# Shaping a minibinder for peptide deformylase, swap by swap

The target is peptide deformylase, the enzyme that removes the formyl group from newly made proteins: MALRNIRKYGDSVLRKKCREVEKIDERLVTLIKDMLETMYDADGVGLAAPQVGILKRLFIVDIGDGPLVFINPEILDTDGKQVDEEGCLSLPGKTEPVMRPNYVKARALNEKGEEFEIEAEELLARAILHEYDHLNGTLFIDRTTKK

The starting design is a minibinder of 72 residues: QEKEVLNEEEFFRRLKIRAMEKAKKGMDIEEAVREVARELIRDYELEDFDLEKVIQEAIEYLRNHPDLVHYF

A model of the two together, with the target as the first chain:
């Protein structure tokens, strides 16, 4: 129901390391719903909590197959490589080619507190890794060879 | 009730994202959108909405966003 303000490049919140979620309560569920609405309104395919000013290890993605929620995510394995243009909702109007693995295996909790593992390729792998970077204060512009 | 039901907005969003991926690989935009529409109709139940209208909206969207870039 409530749209959140997407923090933009230059805001120090985007450079901070997020803390683990300790409990999944009604406030966290509300945050997740607000993040989903914010992501969809901005026509994005992913959004991380620091992009809405919340320093928790939480992100969401939806690349057209429905929303996925990642709480306290871990990257278990990566393989391969791909290069494609990326944009970020926190850096509107800026896009760059970014090389990333084309395969990712991740583990996280969903919004119900249930642990899951996912193996992702191509766009979904890129989305997961992009959002995971936000939890560590890393932006996609950091991953070009020029920087 | 084994198939997920999509409303108009969900159908449009899936159409855009999947068609954009096909277009980035070189497929004609209208061809990409219509191919994805056929895949979605095969795989999902759709709520009652004007299907051709939504297809045309997705085509127009992609033609107006020629960089074909997703935002994360």
């Amino acid at each position: 129901m409530a749209l959140r303000n997407i923090r933009k490049y230059g805001d120090s919140v985007l450079r901070k390391k997020c803390r683990e979620v300790e409990k999944i309560d009604e406030r966290l569920v509300t945050l997740i719903k607000d993040m989903l609405e914010t992501m969809y309104d901005a026509d994005g395919v992913g959004l991380a909590a620091p992009q809405v000013g919340i320093l928790k290890r939480l992100f969401i993605v939806d690349i057209g197959d429905g929303p996925l929620v990642f709480i306290n995510p871990e990257i278990l394995d990566t393989d391969g490589k791909q290069v494609d243009e990326e944009g970020c909702l926190s850096l509107p109007g800026k896009t760059e080619p970014v090389m990333r693995p084309n395969y990712v295996k991740a583990r996280a909790l969903n919004e119900k507190g249930e642990e899951f593992e996912i193996e992702a390729e191509e766009l979904l792998a890129r989305a997961i890794l992009h959002e995971y970077d936000h939890l560590n204060g890393t932006l996609f512009i950091d991953r070009t060879t020029k920087k | 009730q084994e198939k997920e039901v999509l409303n108009e907005e969900e159908f449009f969003r899936r159409l855009k994202i999947r068609a954009m991926e096909k277009a980035k690989k070189g497929m004609d935009i209208e061809e990409a959108v219509r191919e994805v529409a056929r895949e979605l109709i095969r795989d999902y139940e759709l709520e009652d909405f004007d299907l051709e209208k939504v297809i045309q909206e997705a085509i127009e969207y992609l033609r107006n966003h020629p960089d074909l870039v997703h935002y994360f």

The site has two parts. The binder's first helix lies across a surface where the target's Y40, V45, I63 and L123 sit among the acidic D43, D62, D65, D84 and E122. The binder's tail, V69 to F72, reaches into a pocket lined by the target's V45, E86, R126, A127 and H130, making backbone hydrogen bonds along the way.

All structures here are computed, so every effect on binding is a prediction and not a measurement. Each trial makes one or more swaps in the reference, which is the best design so far.

## 1. I17N

Would I17N compromise the binder's hold on the target? Yes, the predicted hold weakens. In the first helix, I17 rests against the target's V45 and I63, while asparagine reaches only I63. An unpaired polar amide is probably a poor substitute on this greasy patch, and the starting design remains the reference.

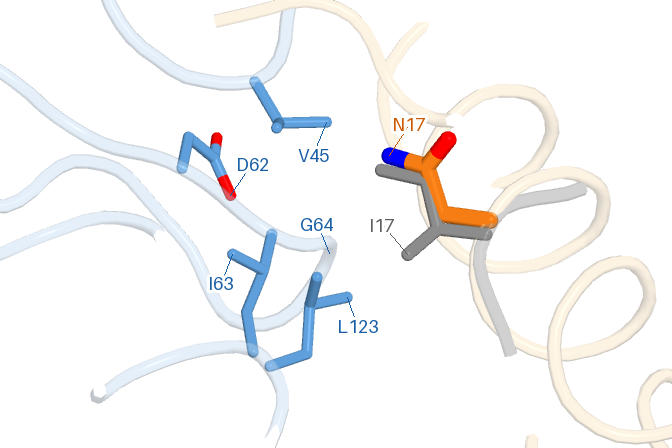
I17N beside the target's V45 and I63, with the old side chain gray, the new one orange and target residues blue. The close-ups each come from a single predicted structure, whose polar contacts are dashed; a bond that most other predictions lack is treated as absent in the text.

## 2. Y71M

Does Y71M enhance affinity over the reference? No, predicted affinity is comparable. Methionine keeps this tail position's backbone hydrogen bond to the target's V45 and its contacts with G87, C88 and L89. The binder's F72 loses a backbone bond to L89 at no evident cost. The ring seems dispensable, but a tie leaves the reference unchanged.

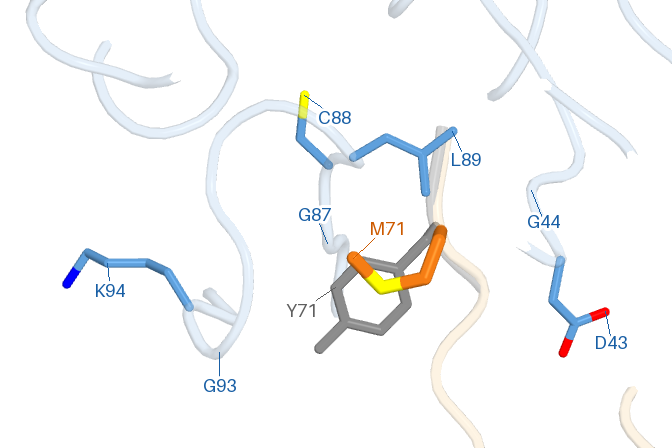
Y71M near the target's G87, C88 and L89.

## 3. I17Q

Is I17Q better, worse or a tie? Worse, by prediction, so I17 stays. Glutamine touches the target's V45 and I63, as isoleucine does, and adds G64, so lost contacts cannot explain the result. As with asparagine, the likely cost is tucking away an amide without a hydrogen-bond partner.

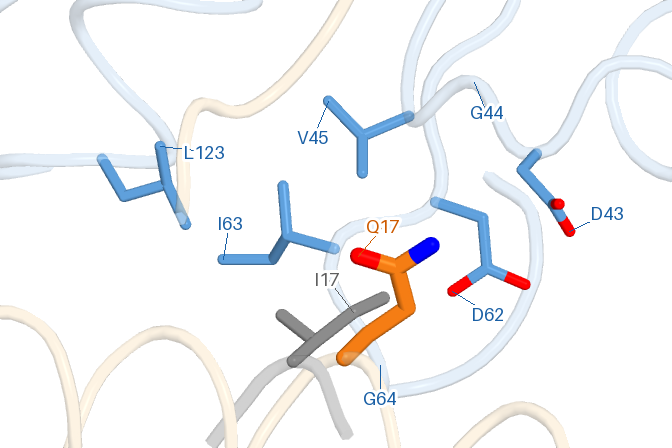
I17Q with the target's V45, I63 and G64.

## 4. R14Q+R18K

Is R14Q+R18K neutral for binding? Yes, it is modelled as neutral. On the first helix, Q14 keeps the hydrogen bond to the backbone of the target's G64 but no longer touches D65. K18 preserves the salt bridge to D65. With those polar links intact, little seems to change, and neither swap is adopted.

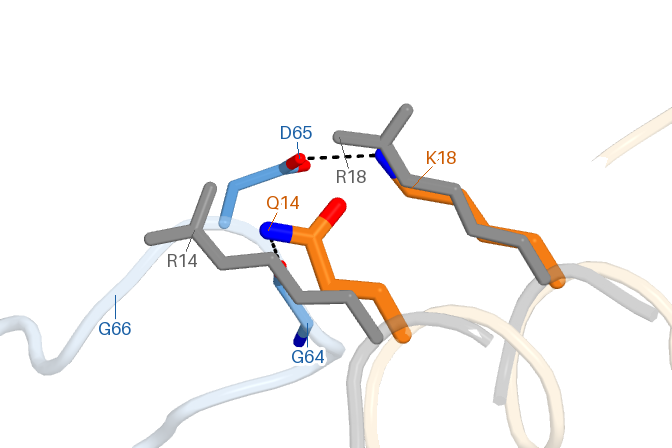
R14Q+R18K alongside the target's G64, D65 and G66.

## 5. R13Y+Y61K

Is R13Y+Y61K likely to loosen the binder's grip? Yes, a looser grip is predicted, and the pair is dropped. Y13 retains arginine's contact with the target's Y40 and its hydrogen bonds to the G44 and D62 backbones, but gives up the D62 salt bridge. On the third helix, K61 replaces a hydrogen bond to the target's D43 with a salt bridge. Either swap could be responsible.

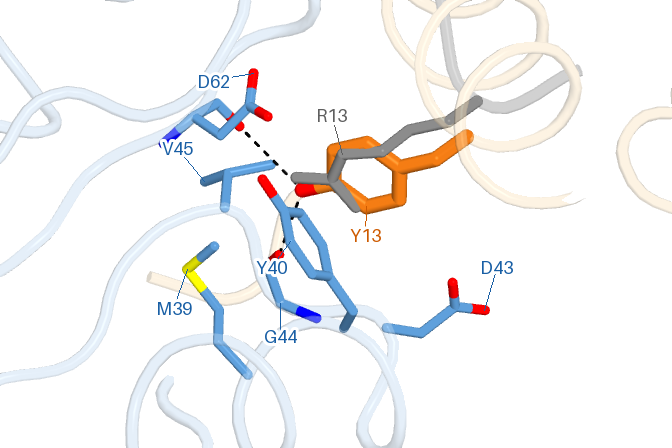
R13Y among the target's Y40, G44 and D62.

## 6. F72L

Does F72L bind more tightly than the reference? No, computed binding is similar, so F72 stays. Leucine still meets the target's E86, R126, A127 and H130, but loses V45, L123 and the backbone bond to L89. Meanwhile the binder's Y71 gains a hydrogen bond to the backbone of the target's G93. The pocket appears to accept a smaller hydrophobic group.

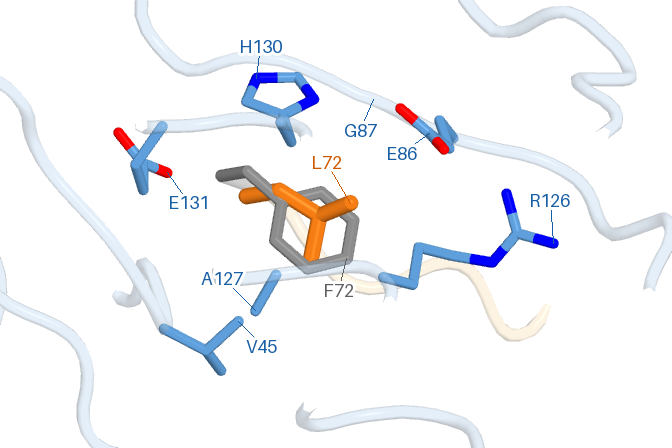
F72L with the target's E86, R126, A127 and H130.

## 7. R14K+F72R

Does R14K+F72R come out better, worse or tied? Far worse in the prediction, and it is discarded. The variant cannot be placed reliably on the target, so there are no new contacts to read. One plausible cause is that a charged arginine suits the pocket poorly, given that F72 lies against the target's V45, A127 and positively charged R126. The trial does not separate the swaps, however.

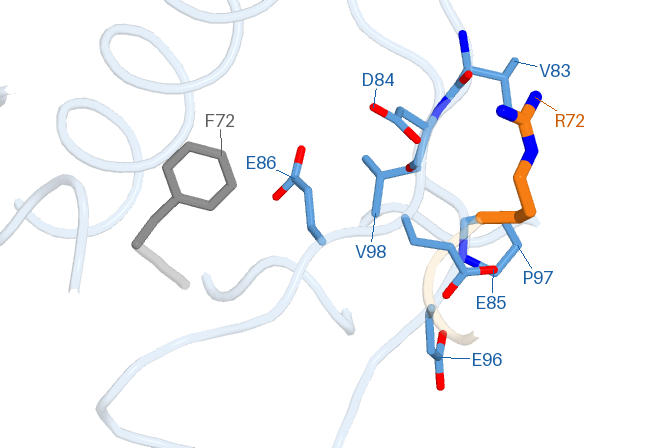
F72R laid onto the reference's pose, near the target's D84, E85 and E86.

## 8. Y71L

Is Y71L a neutral change? Yes, binding is expected to stay about level, and Y71 remains. Leucine keeps the backbone bond to the target's V45 and touches G87 and L89, though not C88. The binder's F72 again loses its bond to L89. Together with Y71M, this suggests some freedom in side-chain shape here.

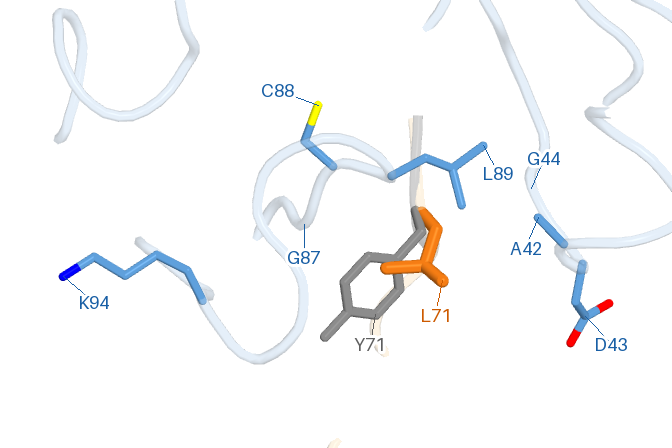
Y71L beside the target's G87, C88 and L89.

## 9. Y71L+F72D

Would Y71L+F72D undermine the hold? Yes, the predicted loss is large, and neither swap is kept. The tail slips by a residue: L71 takes the pocket that F72 occupied, and H70 bonds to the target's V45 instead of G87. D72 hydrogen-bonds to the target's Q51, H130 and H134, but lands near the like charge of E131. Since Y71L alone is neutral, the aspartate is the likely cause, despite its new bonds.

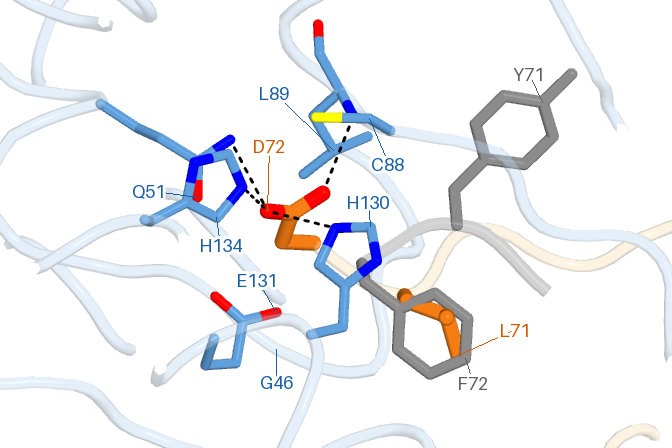
Y71L+F72D with the target's Q51, H130, E131 and H134.

## 10. H70F+M at 72

Does H70F+F72M show enhanced affinity? Yes, predicted affinity rises, and this becomes the reference. F70 keeps histidine's backbone bond to the target's G87 and its contact with L123, and also reaches V45. M72 fills the pocket, trading L123 for G46 and adding a hydrogen bond from its backbone to H130. Closer hydrophobic packing may explain the gain, though this trial alone cannot assign it to either swap.

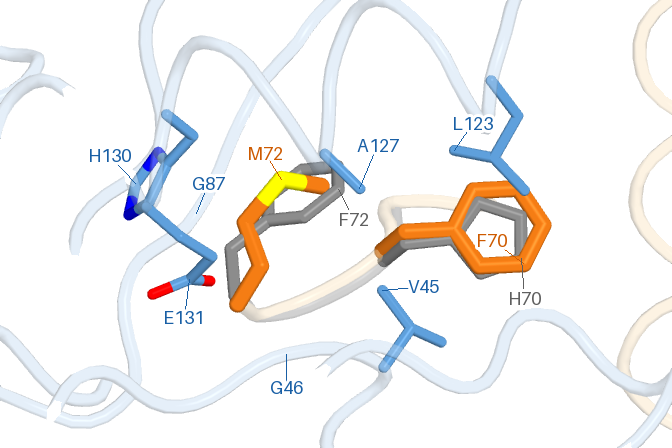
H70F+F72M among the target's V45, G46, L123 and H130.

## 11. M72F

Is going back with M72F better, worse or a tie? A predicted tie, so M72 stays. Phenylalanine regains the target's L123 and gives up G46 and the hydrogen bond to H130. This variant differs from the start only by H70F, which points to F70 as the main source of the previous gain.

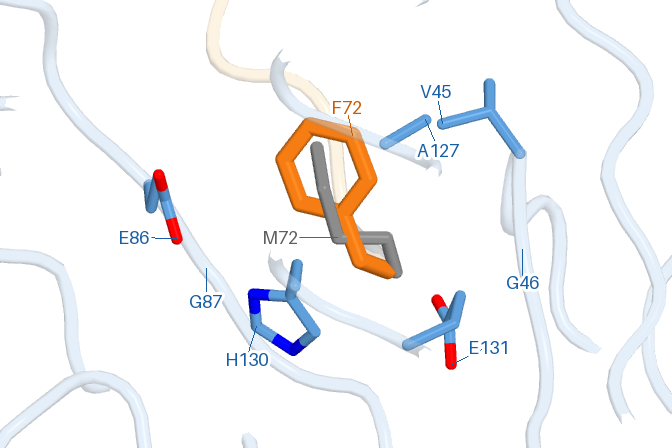
M72F near the target's V45, G46 and H130.

## 12. I17V

Is I17V neutral as far as binding goes? Yes, it is computed to be neutral, and I17 is retained. Valine covers the target's V45 and I63 and adds G64, while the binder's R13 loses its hydrogen bonds to the G44 and D62 backbones. Unlike the amides, valine keeps the patch nonpolar, which probably explains the tolerance.

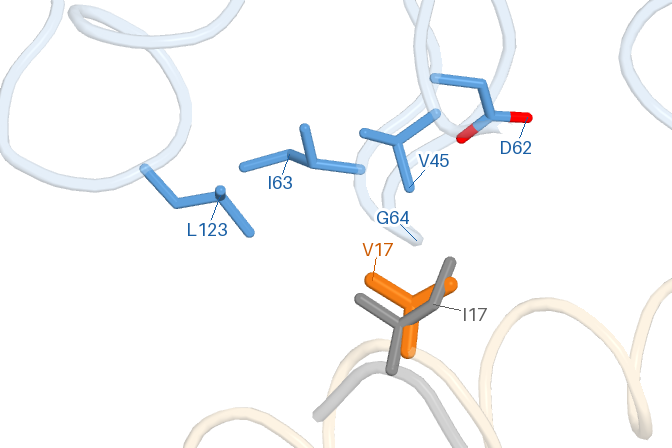
I17V against the target's V45, I63 and G64.

## 13. R14L

Would R14L weaken the hold? That is unlikely, as the modelled hold stays about the same. Arginine lies against the target's G64 and D65, and leucine against G64 alone. As R14Q+R18K also suggests, a positive charge at position 14 seems to add little. The reference stands.

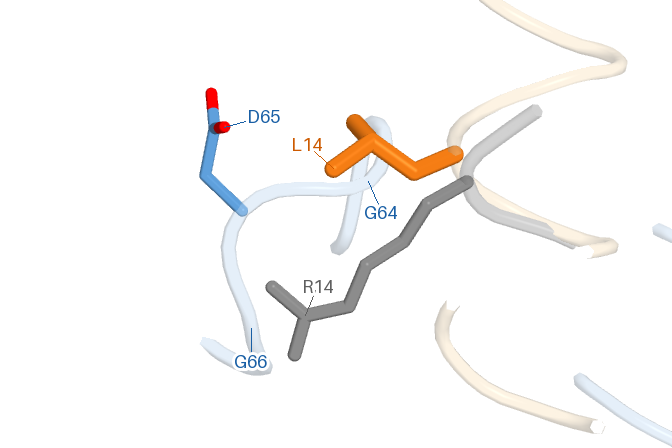
R14L next to the target's G64 and D65.

## 14. K24H

Does K24H raise affinity above the reference? No, predicted affinity is much the same, and K24 stays. At this first-helix position, a salt bridge to the target's D84 gives way to a hydrogen bond and close contact with the same residue. The exchange appears roughly even.

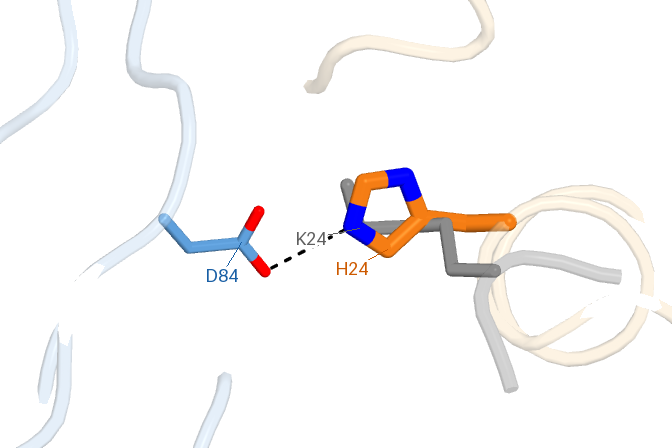
K24H facing the target's D84.

## 15. E21Y

Is E21Y a win, a loss or a tie? A large predicted win, making it the new reference. In the first helix, E21 touches the target's L123 but holds a negative charge close to E122. Tyrosine keeps the L123 contact and hydrogen-bonds to E122. Turning repulsion into attraction probably drives the gain, which comes even though the binder's R13 loses its hydrogen bonds to the target's backbone.

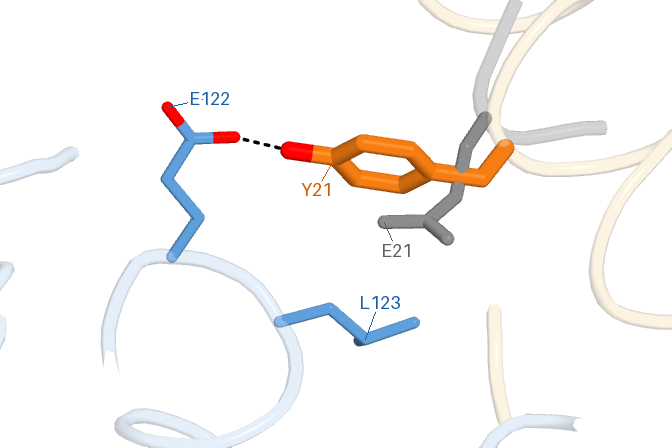
E21Y with the target's E122 and L123.

## 16. K25A+Y71F

Is K25A+Y71F neutral for binding? No, it is predicted to be detrimental, so both swaps are dropped. K25, on the first helix, only grazes the target's E122, and alanine makes no lasting contact. F71 keeps tyrosine's contacts with the target's V45, G87, C88, L89 and T95. The contacts do not explain the loss, though removing a positive charge near an acidic surface might contribute.

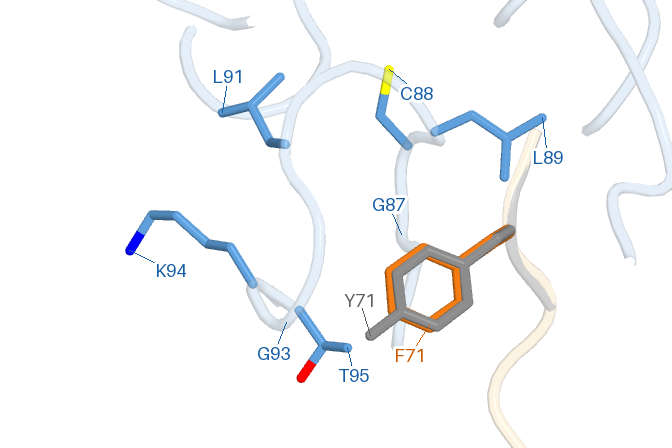
Y71F beside the target's G87, C88, L89 and T95.

## 17. R13F

Would R13F compromise the grip? That is unlikely, since the grip is predicted to tighten, and F13 joins the reference. By this stage R13 only leans on the target's Y40, without its original polar bonds. Phenylalanine lies against Y40, D43, G44 and D62. A flat ring probably covers this surface better than an arginine whose charge has no partner.

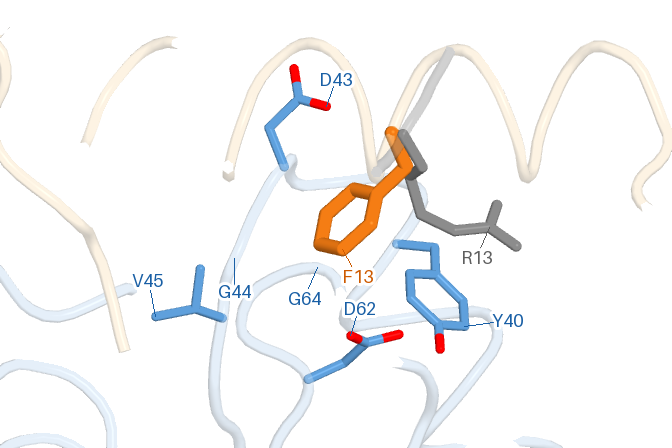
R13F among the target's Y40, D43, G44 and D62.

## 18. N7T

Does N7T improve affinity? No, computed affinity is comparable, and N7 stays. Position 7 sits in a binder loop where neither asparagine nor threonine makes sustained contact with the target, so the swap presumably has little to act on.

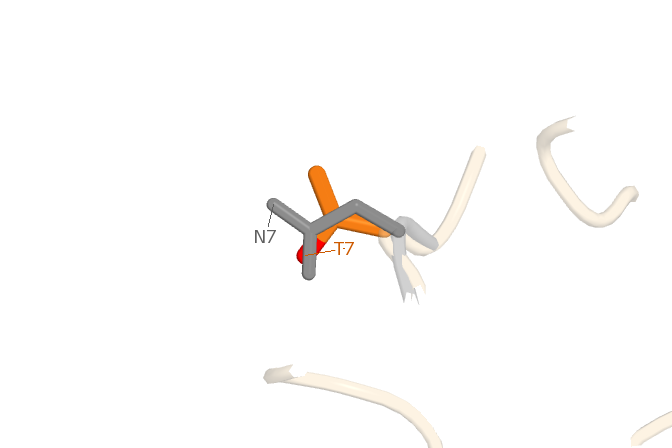
N7T, with no target residue close enough to draw.

## 19. I17K+K24R

Is I17K+K24R better, worse or level? Level, by prediction, so the reference holds. K17 leaves the target's I63 and G64, keeps V45, and forms a salt bridge and a hydrogen bond with D43. R24 keeps the D84 salt bridge and also touches E85. The binder's Y61 gains a hydrogen bond to D43, while F13 loses touch with D43 and G44. New polar links may be offsetting lost packing.

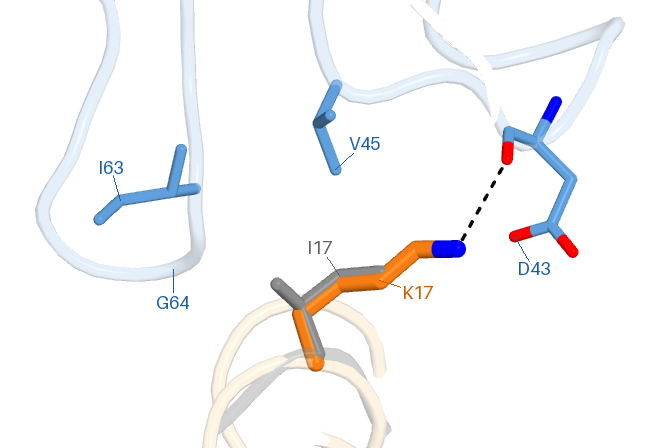
I17K near the target's D43, V45 and I63.

## What the target wants from a binder

The best design carries R13F+E21Y+H70F+F72M and is predicted to bind far better than the start: QEKEVLNEEEFFFRLKIRAMYKAKKGMDIEEAVREVARELIRDYELEDFDLEKVIQEAIEYLRNHPDLVFYM

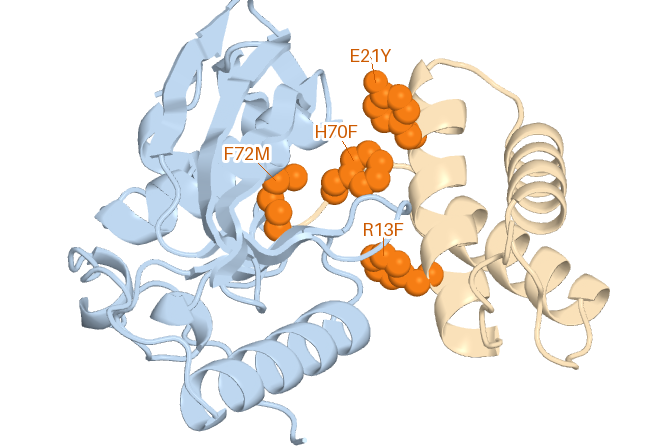
The final complex, with the target pale blue, the binder pale orange and side chains that differ from the start as orange spheres.

The predictions favor a hydrophobic tail whose backbone pairs with the target's V45, G87 and L89. Binder position 70 does well with phenylalanine spanning the target's V45 and L123. Position 72 can fill the pocket with methionine, phenylalanine or leucine, and position 71 accepts tyrosine, methionine or leucine.

Along the first helix, they favor phenylalanine at 13, against the target's Y40, and above all tyrosine at 21, bonding to E122. Isoleucine or valine suits position 17, and lysine, which finds a partner in the target's D43, is tolerated alongside K24R. The binder's K16, R18 and K24 pair with the target's D43, D65 and D84, although histidine also serves at 24. Positions 7 and 14 appear forgiving.

The predictions argue against an acid at 21 and an unpaired amide at 17, as well as the pairs R13Y+Y61K and K25A+Y71F. The strongest warning concerns position 72, where both variants carrying a charged residue, one positive and one negative, are predicted to bind far worse.